# Refining a minibinder against the flavin reductase RutF

The target was the NADH-FMN oxidoreductase RutF, a member of the flavin reductase (DIM6/NTAB) family from an unclassified Butyrivibrio. The site lay mainly along its extended N-terminal segment and beside its C-terminus.

Target sequence: MGLHVFQPVDLDEILEGAFKFGGDTWALLTAGNEEKANTMTISWGGITHIWDKTCAIIYVRESRYTKEFIDAQKKFSLSFLHHDTYKSLKKYLGSVSGRDEDKIKNAKLNVNFDDGVPFIDEADNVIICRVLYKQLMKEECFVNGRLIADYYAKGDYHYYYIAEIKKVMIR

Starting binder: SLYSRDEAKSLLGKNQKRLPKLLVKLKNVEAAMKEENPEESEHEERKRKEKLAQQHSNASESIAIIRKLIPELKAELAQ

Modelled complex:
């Protein structure tokens, strides 16, 4: 099966659609290489400006298989899929581990590449990122302890990643 | 074919509207790349020129892709 043609754009062409997470806006976080890629749903994140760079912020739990791919490659993509068309995949790709099954194949999605960085071909918009910083969230750093009770009662804290946005593409 | 008929029609219209805008953008970016601002620090100048270079690269690559894509979409719709 063929793959779609994607073209590069300036971030401001898609900013209002791509990075207002919540509700109908979510992304597939994809990392790996041409030999193997893994993906997971993310519903949290944002855009920031630091070190004179426009960056994405993402959050990945310690336990997620995709984290291993991000840490190995130090690059990832965010693929924003049309919600009404693909909403059934949101929970599946967000909860099932790629250690246990081939999530991309089972979701009937296709992997495309930009200079070796994998992304999901069915996306409307794609952001290619290079990791600059990662930090495990630490218990002692929570000013509001209720967040620990609500989200981390069994551990499995998030890493946050600050990653430079290297390329933004649309279909 | 890679695109359904509805997708091809939508993409054709979208890209036909984009192409002239990108050509204007490229011309404007090229003009901006030649400007000097004596009140900028060396660091500020580098940042501005890096952003302009990225905008130029994006516009140039998109124009090339669109020029190839439009005839392909037209051929798809003509069958």
């Amino acid at each position: 099966m063929g793959l779609h043609v994607f073209q590069p754009v300036d971030l401001d062409e898609i900013l209002e659609g791509a990075f207002k997470f919540g509700g109908d806006t979510w992304a597939l976080l994809t990392a790996g290489n041409e030999e193997k890629a893994n993906t997971m749903t993310i519903s949290w994140g944002g855009i920031t400006h630091i070190w004179d760079k426009t960056c994405a912020i993402i959050y990945v739990r310690e336990s997620r298989y995709t984290k291993e791919f991000i840490d190995a490659q130090k690059k990832f993509s965010l693929s924003f899929l049309h919600h009404d068309t693909y909403k059934s995949l949101k929970k599946y790709l967000g909860s099932v581990s790629g250690r246990d099954e081939d999530k991309i194949k089972n979701a009937k999605l296709n992997v495309n590449f930009d200079d070796g960085v994998p992304f999901i071909d069915e996306a409307d918009n794609v952001i290619i990122c290079r990791v600059l910083y990662k930090q495990l969230m630490k218990e002692e750093c929570f000013v509001n302890g209720r967040l620990i009770a609500d989200y981390y009662a069994k551990g499995d804290y998030h890493y946050y990643y600050i990653a430079e946005i290297k390329k933004v593409m649309i279909r | 074919s890679l695109y359904s008929r509805d997708e091809a029609k939508s993409l054709l219209g979208k890209n036909q509207k984009r192409l002239p805008k990108l050509l204007v953008k490229l011309k404007n970016v090229e003009a901006a790349m030649k400007e000097e601002n004596p009140e900028e620090s060396e660091h500020e100048e580098r940042k501005r020129k890096e952003k302009l270079a990225q905008q130029h690269s994006n516009a140039s690559e998109s124009i090339a892709i669109i020029r190839k894509l439009i005839p392909e979409l037209k051929a798809e719709l003509a069958q």

The 79-residue binder had a short N-terminal loop and two helices. The loop rested against target Gly2, Leu3 and His4, while both helices reached target Gln7 and Asp10. All structures and binding effects described here were computed rather than measured.

## Round 1

Replacing binder glutamate 61 with tryptophan and serine 62 with leucine weakened predicted binding. In helix 2, Glu61 had packed against target Pro8 and paired with target Lys167, while Ser62 had hydrogen-bonded to target Gln7 and the Pro8 backbone. The variant could not be placed reliably, perhaps because added bulk displaced these polar contacts. The starting design remained the current lead.

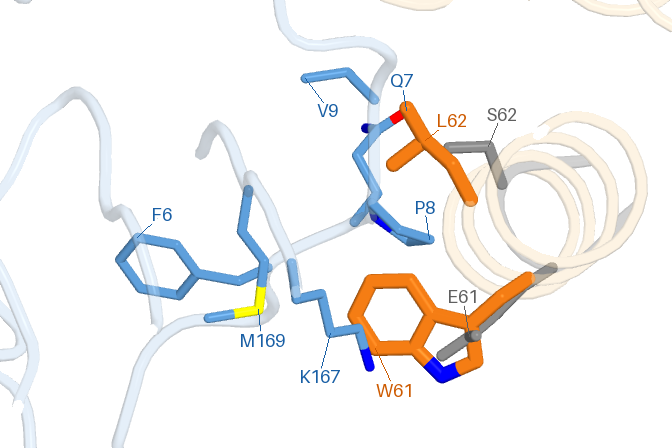
Binder glutamate 61 to tryptophan and serine 62 to leucine, overlaid on the earlier pose, with old side chains gray, new ones orange and target residues, including Gln7, Pro8 and Lys167, blue. Throughout, dashed lines are the polar contacts of just the one model drawn; the text goes by what most predictions agree on, which may be fewer bonds.

## Round 2

With leucine 2 to proline and glutamate 72 to lysine, the modelled interaction got stronger. Pro2 kept leucine's packing against target Gly2, Leu3 and His4, and position 72 in helix 2 made no lasting contact either way. Target Val5 gained a backbone hydrogen bond from binder Tyr3 and packing from binder Leu69. Proline may have stiffened the loop, although its effect was not isolated. Both replacements were kept.

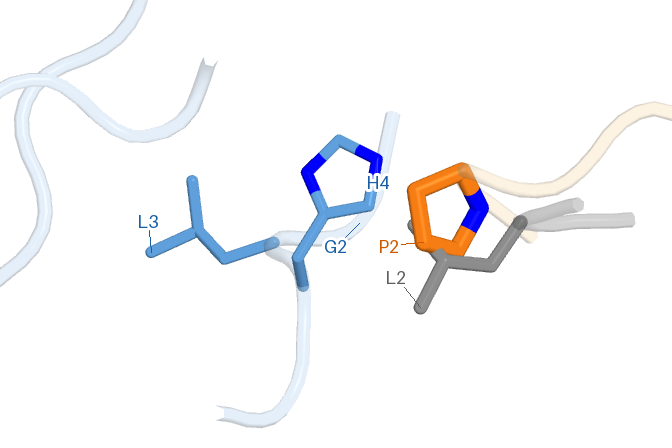
Binder leucine 2 to proline, beside target Gly2, Leu3 and His4.

## Round 3

Proline 2 to leucine, together with serine 62 to asparagine, made predicted binding much weaker. Pro2 had covered the target's N-terminal loop and Ser62 had hydrogen-bonded to target Gln7, but the variant had no dependable binding position. Since the starting design had tolerated Leu2, the longer Asn62 may have contributed. Neither replacement was kept.

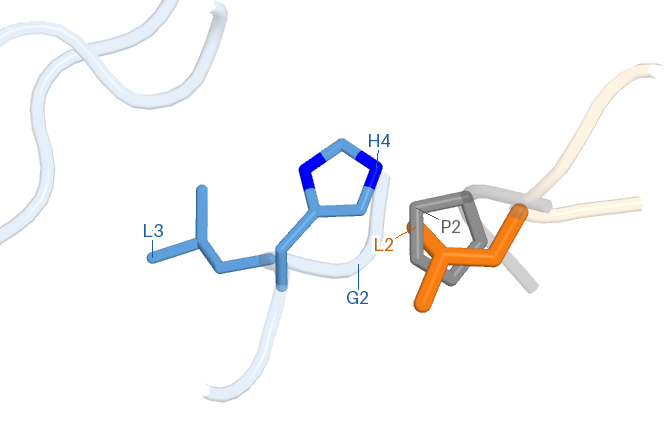
Binder proline 2 to leucine, beside target Gly2, Leu3 and His4.

## Round 4

Glutamate 7 to aspartate and isoleucine 66 to asparagine left predicted binding about the same. Neither acid at position 7 in helix 1 touched the target steadily. In helix 2, Asn66 exchanged packing for a hydrogen bond to target Gln7, while binder Ser62 lost its own bond to that residue, suggesting an even trade. The current lead stood.

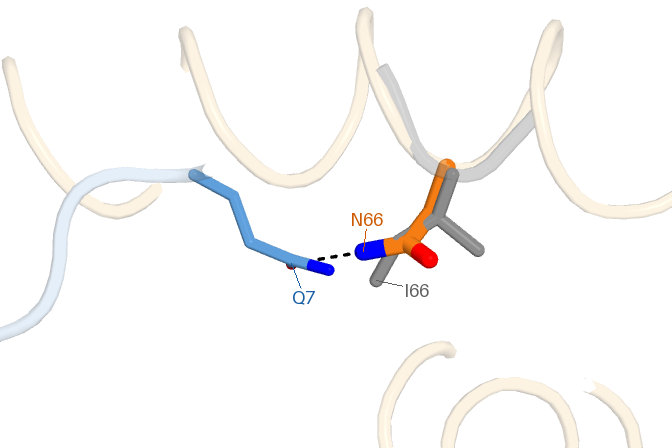
Binder isoleucine 66 to asparagine, beside target Gln7.

## Round 5

Three helix 2 replacements, lysine 47 to arginine, asparagine 58 to histidine and glutamate 61 to glycine, weakened the modelled interaction. His58 preserved the contacts with target Pro8, Val9 and Asp10. However, Arg47 lost the salt bridge to target Asp52, and Gly61, lacking a side chain, gave up target Lys167 and only grazed Pro8. Binder Leu69 also left target Val5. These losses plausibly explained the decline, and the variant was dropped.

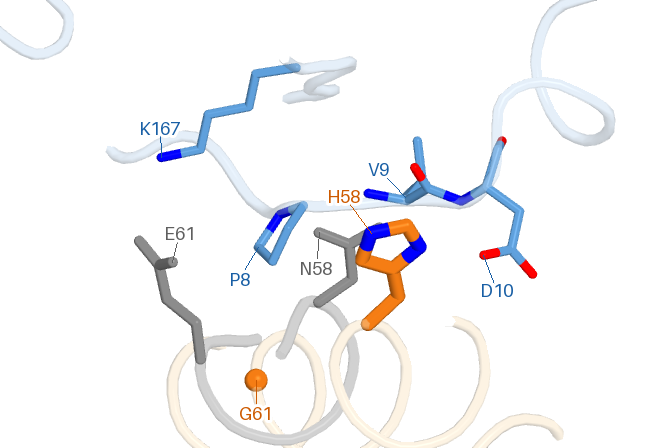
Binder asparagine 58 to histidine and glutamate 61 to glycine, with target Pro8, Val9, Asp10 and Lys167.

## Round 6

After glutamine 55 to phenylalanine and glutamate 61 to isoleucine, predicted binding was essentially unchanged. In helix 2, Phe55 lay against target Asp10, which glutamine had only brushed. Ile61 kept target Pro8 but forfeited the Lys167 salt bridge. Elsewhere, contacts formed with target His4 and Ile170, while binder Leu69 left target Val5. Gains apparently balanced losses, and the current lead stayed.

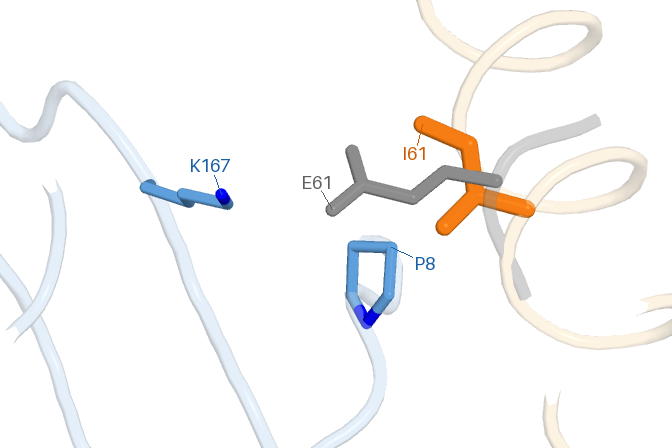
Binder glutamate 61 to isoleucine, with target Pro8 and Lys167.

## Round 7

Tyrosine 3 to histidine, leucine 11 to proline and glutamine 55 to asparagine gave weaker predicted binding. Tyr3 had engaged target His4 and the Val5 backbone, whereas Leu11 and Gln55 had made only glancing contacts. No trustworthy complex emerged. Proline lacks a backbone amide hydrogen and may have disrupted helix 1, though losing Tyr3 could also have mattered. All were discarded.

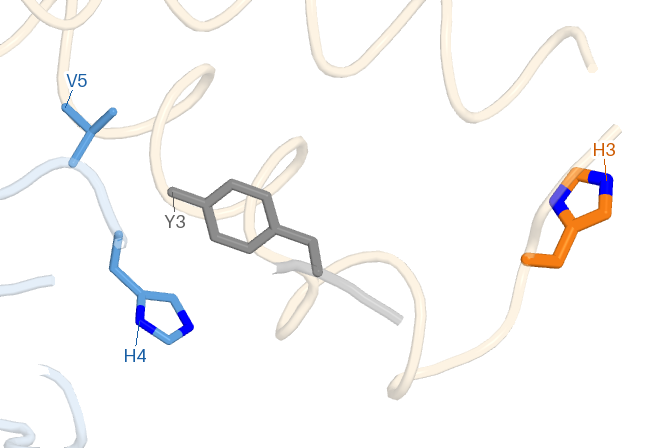
Binder tyrosine 3 to histidine, overlaid on the earlier pose, with target His4 and Val5.

## Round 8

When serine 1 was changed to lysine and lysine 25 to leucine, the modelled interaction got weaker. Ser1 had scarcely reached target Met1, but Lys25 in helix 1 had formed a salt bridge with target Asp10. Removing that charge was a plausible cause, although the variant's placement was too uncertain to tell. It was set aside.

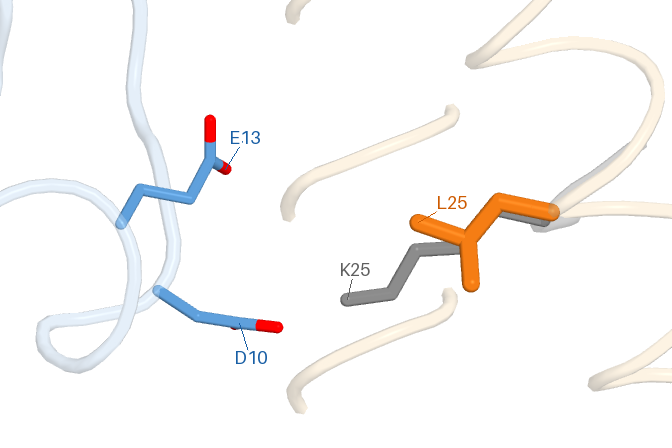
Binder lysine 25 to leucine, with target Asp10 and Glu13.

## Round 9

Pairing proline 2 to leucine with asparagine 58 to aspartate weakened predicted binding. Asn58 had hydrogen-bonded to target Asp10 and the Val9 backbone. Aspartate lacks the amide's donor group and would probably repel Asp10, but no reliable model showed this, and the loop had changed too. The current lead was retained.

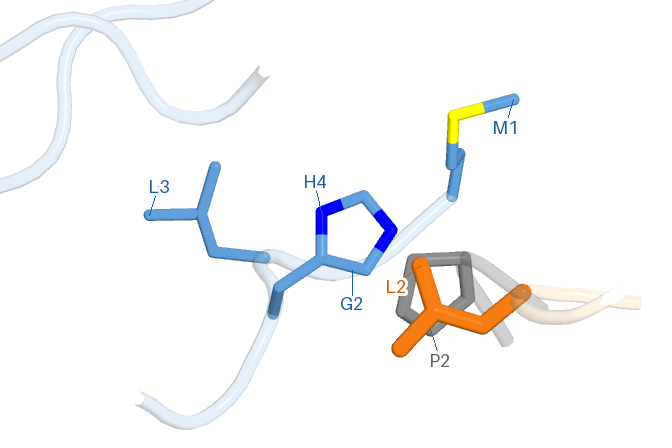
Binder proline 2 to leucine, with target Met1 through His4.

## Round 10

Proline 2 to leucine, this time with lysine 25 to tyrosine, produced a weaker modelled interaction. Neutral tyrosine could not reproduce the salt bridge with target Asp10, and proline's ring was gone from the loop. The new contacts could not be established, and the variant was dropped. Together with round 8, this suggested a preference for positive charge at position 25.

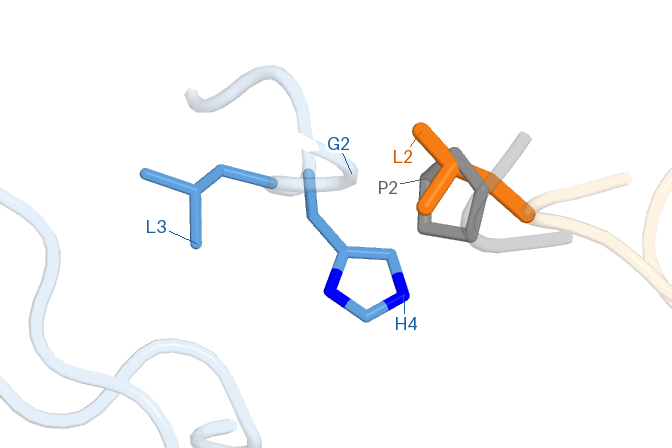
Binder proline 2 to leucine, near target Gly2, Leu3 and His4.

## Round 11

Glutamate 7 to aspartate, serine 10 to arginine and glutamate 61 to isoleucine strengthened predicted binding. Previously idle positions in helix 1 joined the interface. Asp7 formed a salt bridge with target Arg171 and a hydrogen bond to target Tyr86. Arg10 lay against target His82 and paired with target Asp124, despite the like charge of Arg171 nearby. Ile61 again kept target Pro8 and lost Lys167.

Binder Leu11 and Arg18 gained packing at the target's C-terminus, and the Pro2 backbone bonded to target His4, while binder Tyr3, Lys47 and Asn58 lost polar contacts. Asp7 and Ile61 had each appeared in neutral variants, pointing to Arg10 or the combination as the likely cause. This design became the current lead.

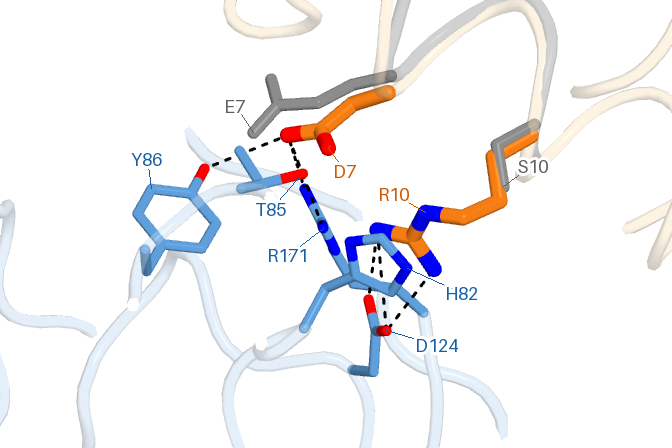
Binder glutamate 7 to aspartate and serine 10 to arginine, with the old binder overlaid on the new pose near target His82, Tyr86, Asp124 and Arg171.

## Round 12

With lysine 14 to arginine and isoleucine 66 to asparagine, the modelled interaction grew stronger. In helix 1, Arg14 retained the hydrogen bond to the target Arg171 backbone and added packing against target Ile170, perhaps through its broader side chain. Asn66 again traded packing for a hydrogen bond to target Gln7. Binder Asn58 regained its bond to target Val9, whereas Asp7 lost target Tyr86 and Ser62 stopped packing against target Gln7. Both replacements were carried forward, their contributions unresolved.

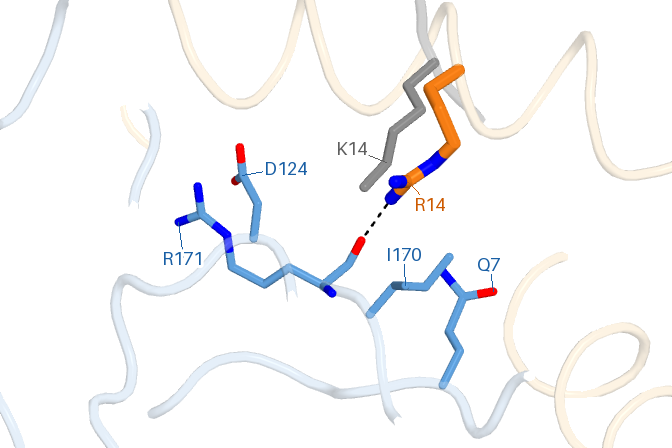
Binder lysine 14 to arginine, with target Gln7, Asp124, Ile170 and Arg171.

## Round 13

Changing arginine 10 to alanine and arginine 14 to lysine left predicted binding far weaker. Ala10 could not pair with target Asp124, and Lys14 kept the backbone hydrogen bond but lost target Ile170. Binder Asp7 also lost its salt bridge, and Ile65 left target Val5. The arginines seemed jointly to anchor helix 1, and both stayed in the current lead.

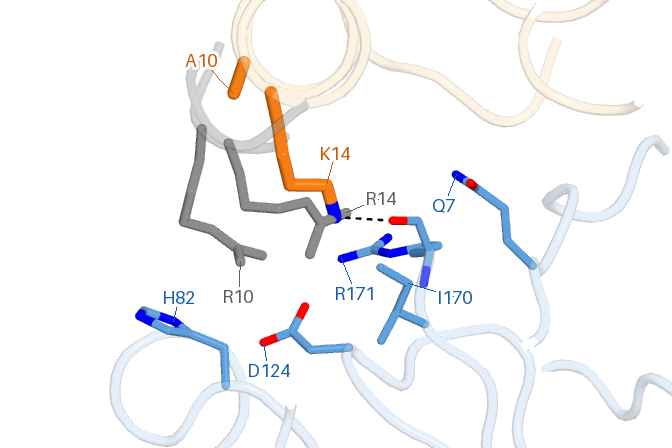
Binder arginine 10 to alanine and arginine 14 to lysine, with target His82, Asp124, Ile170 and Arg171.

## Round 14

Proline 2 to histidine, tyrosine 3 to histidine and isoleucine 65 to tryptophan greatly weakened the modelled interaction. His2 merely brushed target His4, losing proline's packing and backbone hydrogen bond. His3 still lay against target His4, and Trp65 in helix 2 still covered target Val5 and Gln7. The visible losses therefore implicated position 2, without clearing the others. None was adopted.

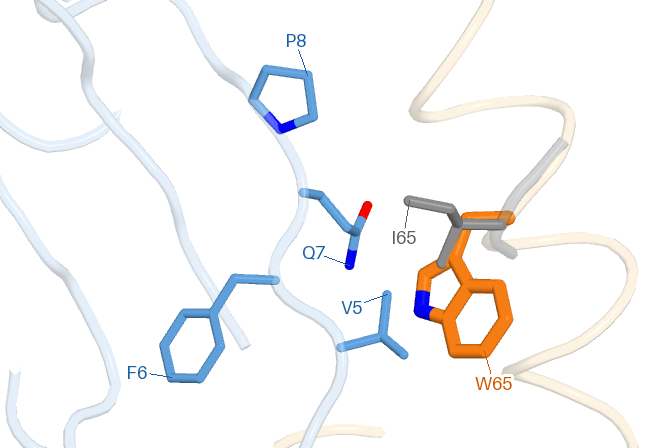
Binder isoleucine 65 to tryptophan, with target Val5 through Pro8.

## Round 15

Following leucine 22 to valine and glutamate 45 to lysine, predicted binding was stronger. Neither position, in helices 1 and 2 respectively, held a steady target contact before or after. Binder Ser62 switched its hydrogen bond from the target Pro8 backbone to target Gln7, but the contacts did not explain the gain. Both replacements entered the current lead.

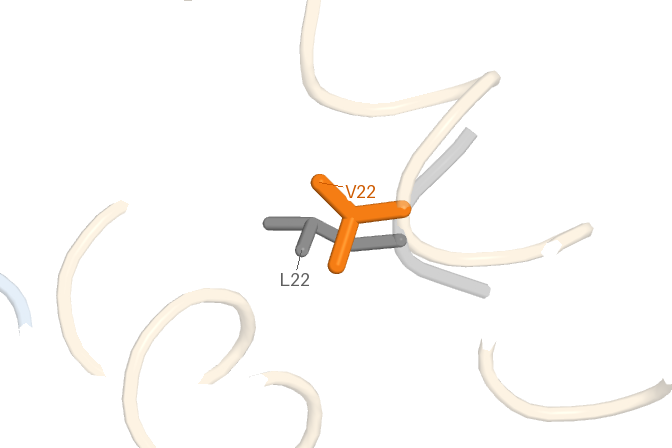
Binder leucine 22 to valine, with no target residue near enough to show.

## Round 16

Proline 2 to alanine and leucine 11 to isoleucine made the modelled interaction much weaker. Ala2 kept the backbone hydrogen bond to target His4 but lost the packing against target Gly2 through His4. Ile11, like leucine, rested on target Arg171. New packing by binder Ser1 and Tyr3 apparently could not compensate, suggesting that proline's ring mattered. The variant was discarded.

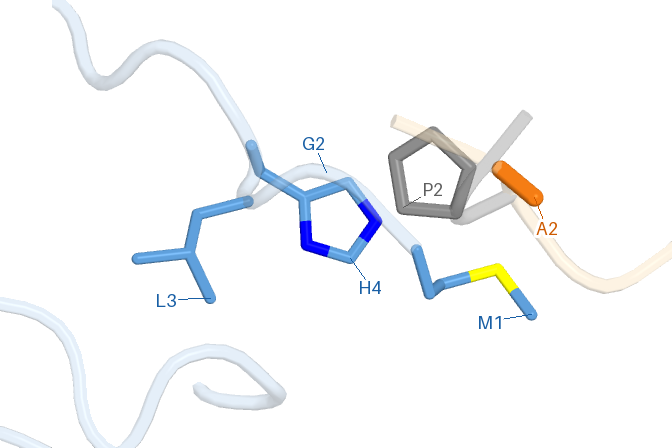
Binder proline 2 to alanine, with target Met1 through His4.

## What the predictions favored

The best design came from round 15, with a confidently modelled interface and far stronger predicted binding than the start. It carried Pro2, Asp7, Arg10, Arg14, Val22, Lys45, Ile61, Asn66 and Lys72.

Final binder: SPYSRDDAKRLLGRNQKRLPKVLVKLKNVEAAMKEENPEESEHEKRKRKEKLAQQHSNASISIAINRKLIPKLKAELAQ

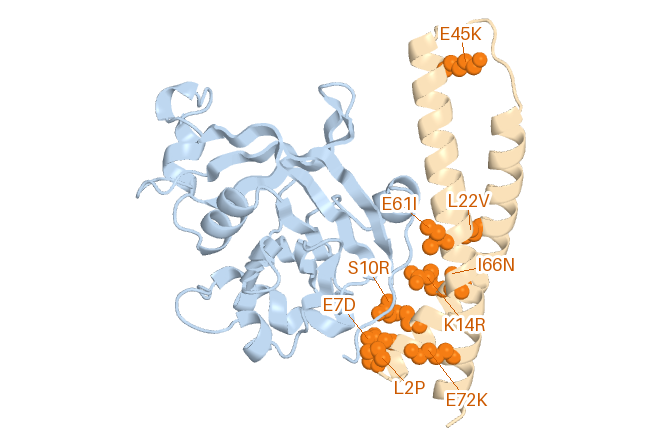
The final complex, with the target pale blue, the binder pale orange and side chains that differ from the start as orange spheres.

Because replacements always came in groups, individual preferences remained inferences. In the binder's loop, the predictions favored rigid Pro2 and aromatic Tyr3 against the target's N-terminus. In helix 1, they favored complementary charges: Asp7 for target Arg171, Arg10 for target Asp124 and Lys25 for target Asp10. The long side chains of Arg14 and Arg18 covered target Ile170.

Target Gln7 was met by hydrogen-bonding partners at binder positions 15, 18, 62 and 66. Helix 2 also supplied a neutral hydrogen-bond donor at 58, hydrophobic residues at 61 and 65 for target Pro8 and Val5, and Lys47 for target Asp52.

The predictions disfavored variants that replaced Pro2, removed positive charge at 10 or 25, enlarged Ser62, placed an acid at 58 or introduced proline into helix 1.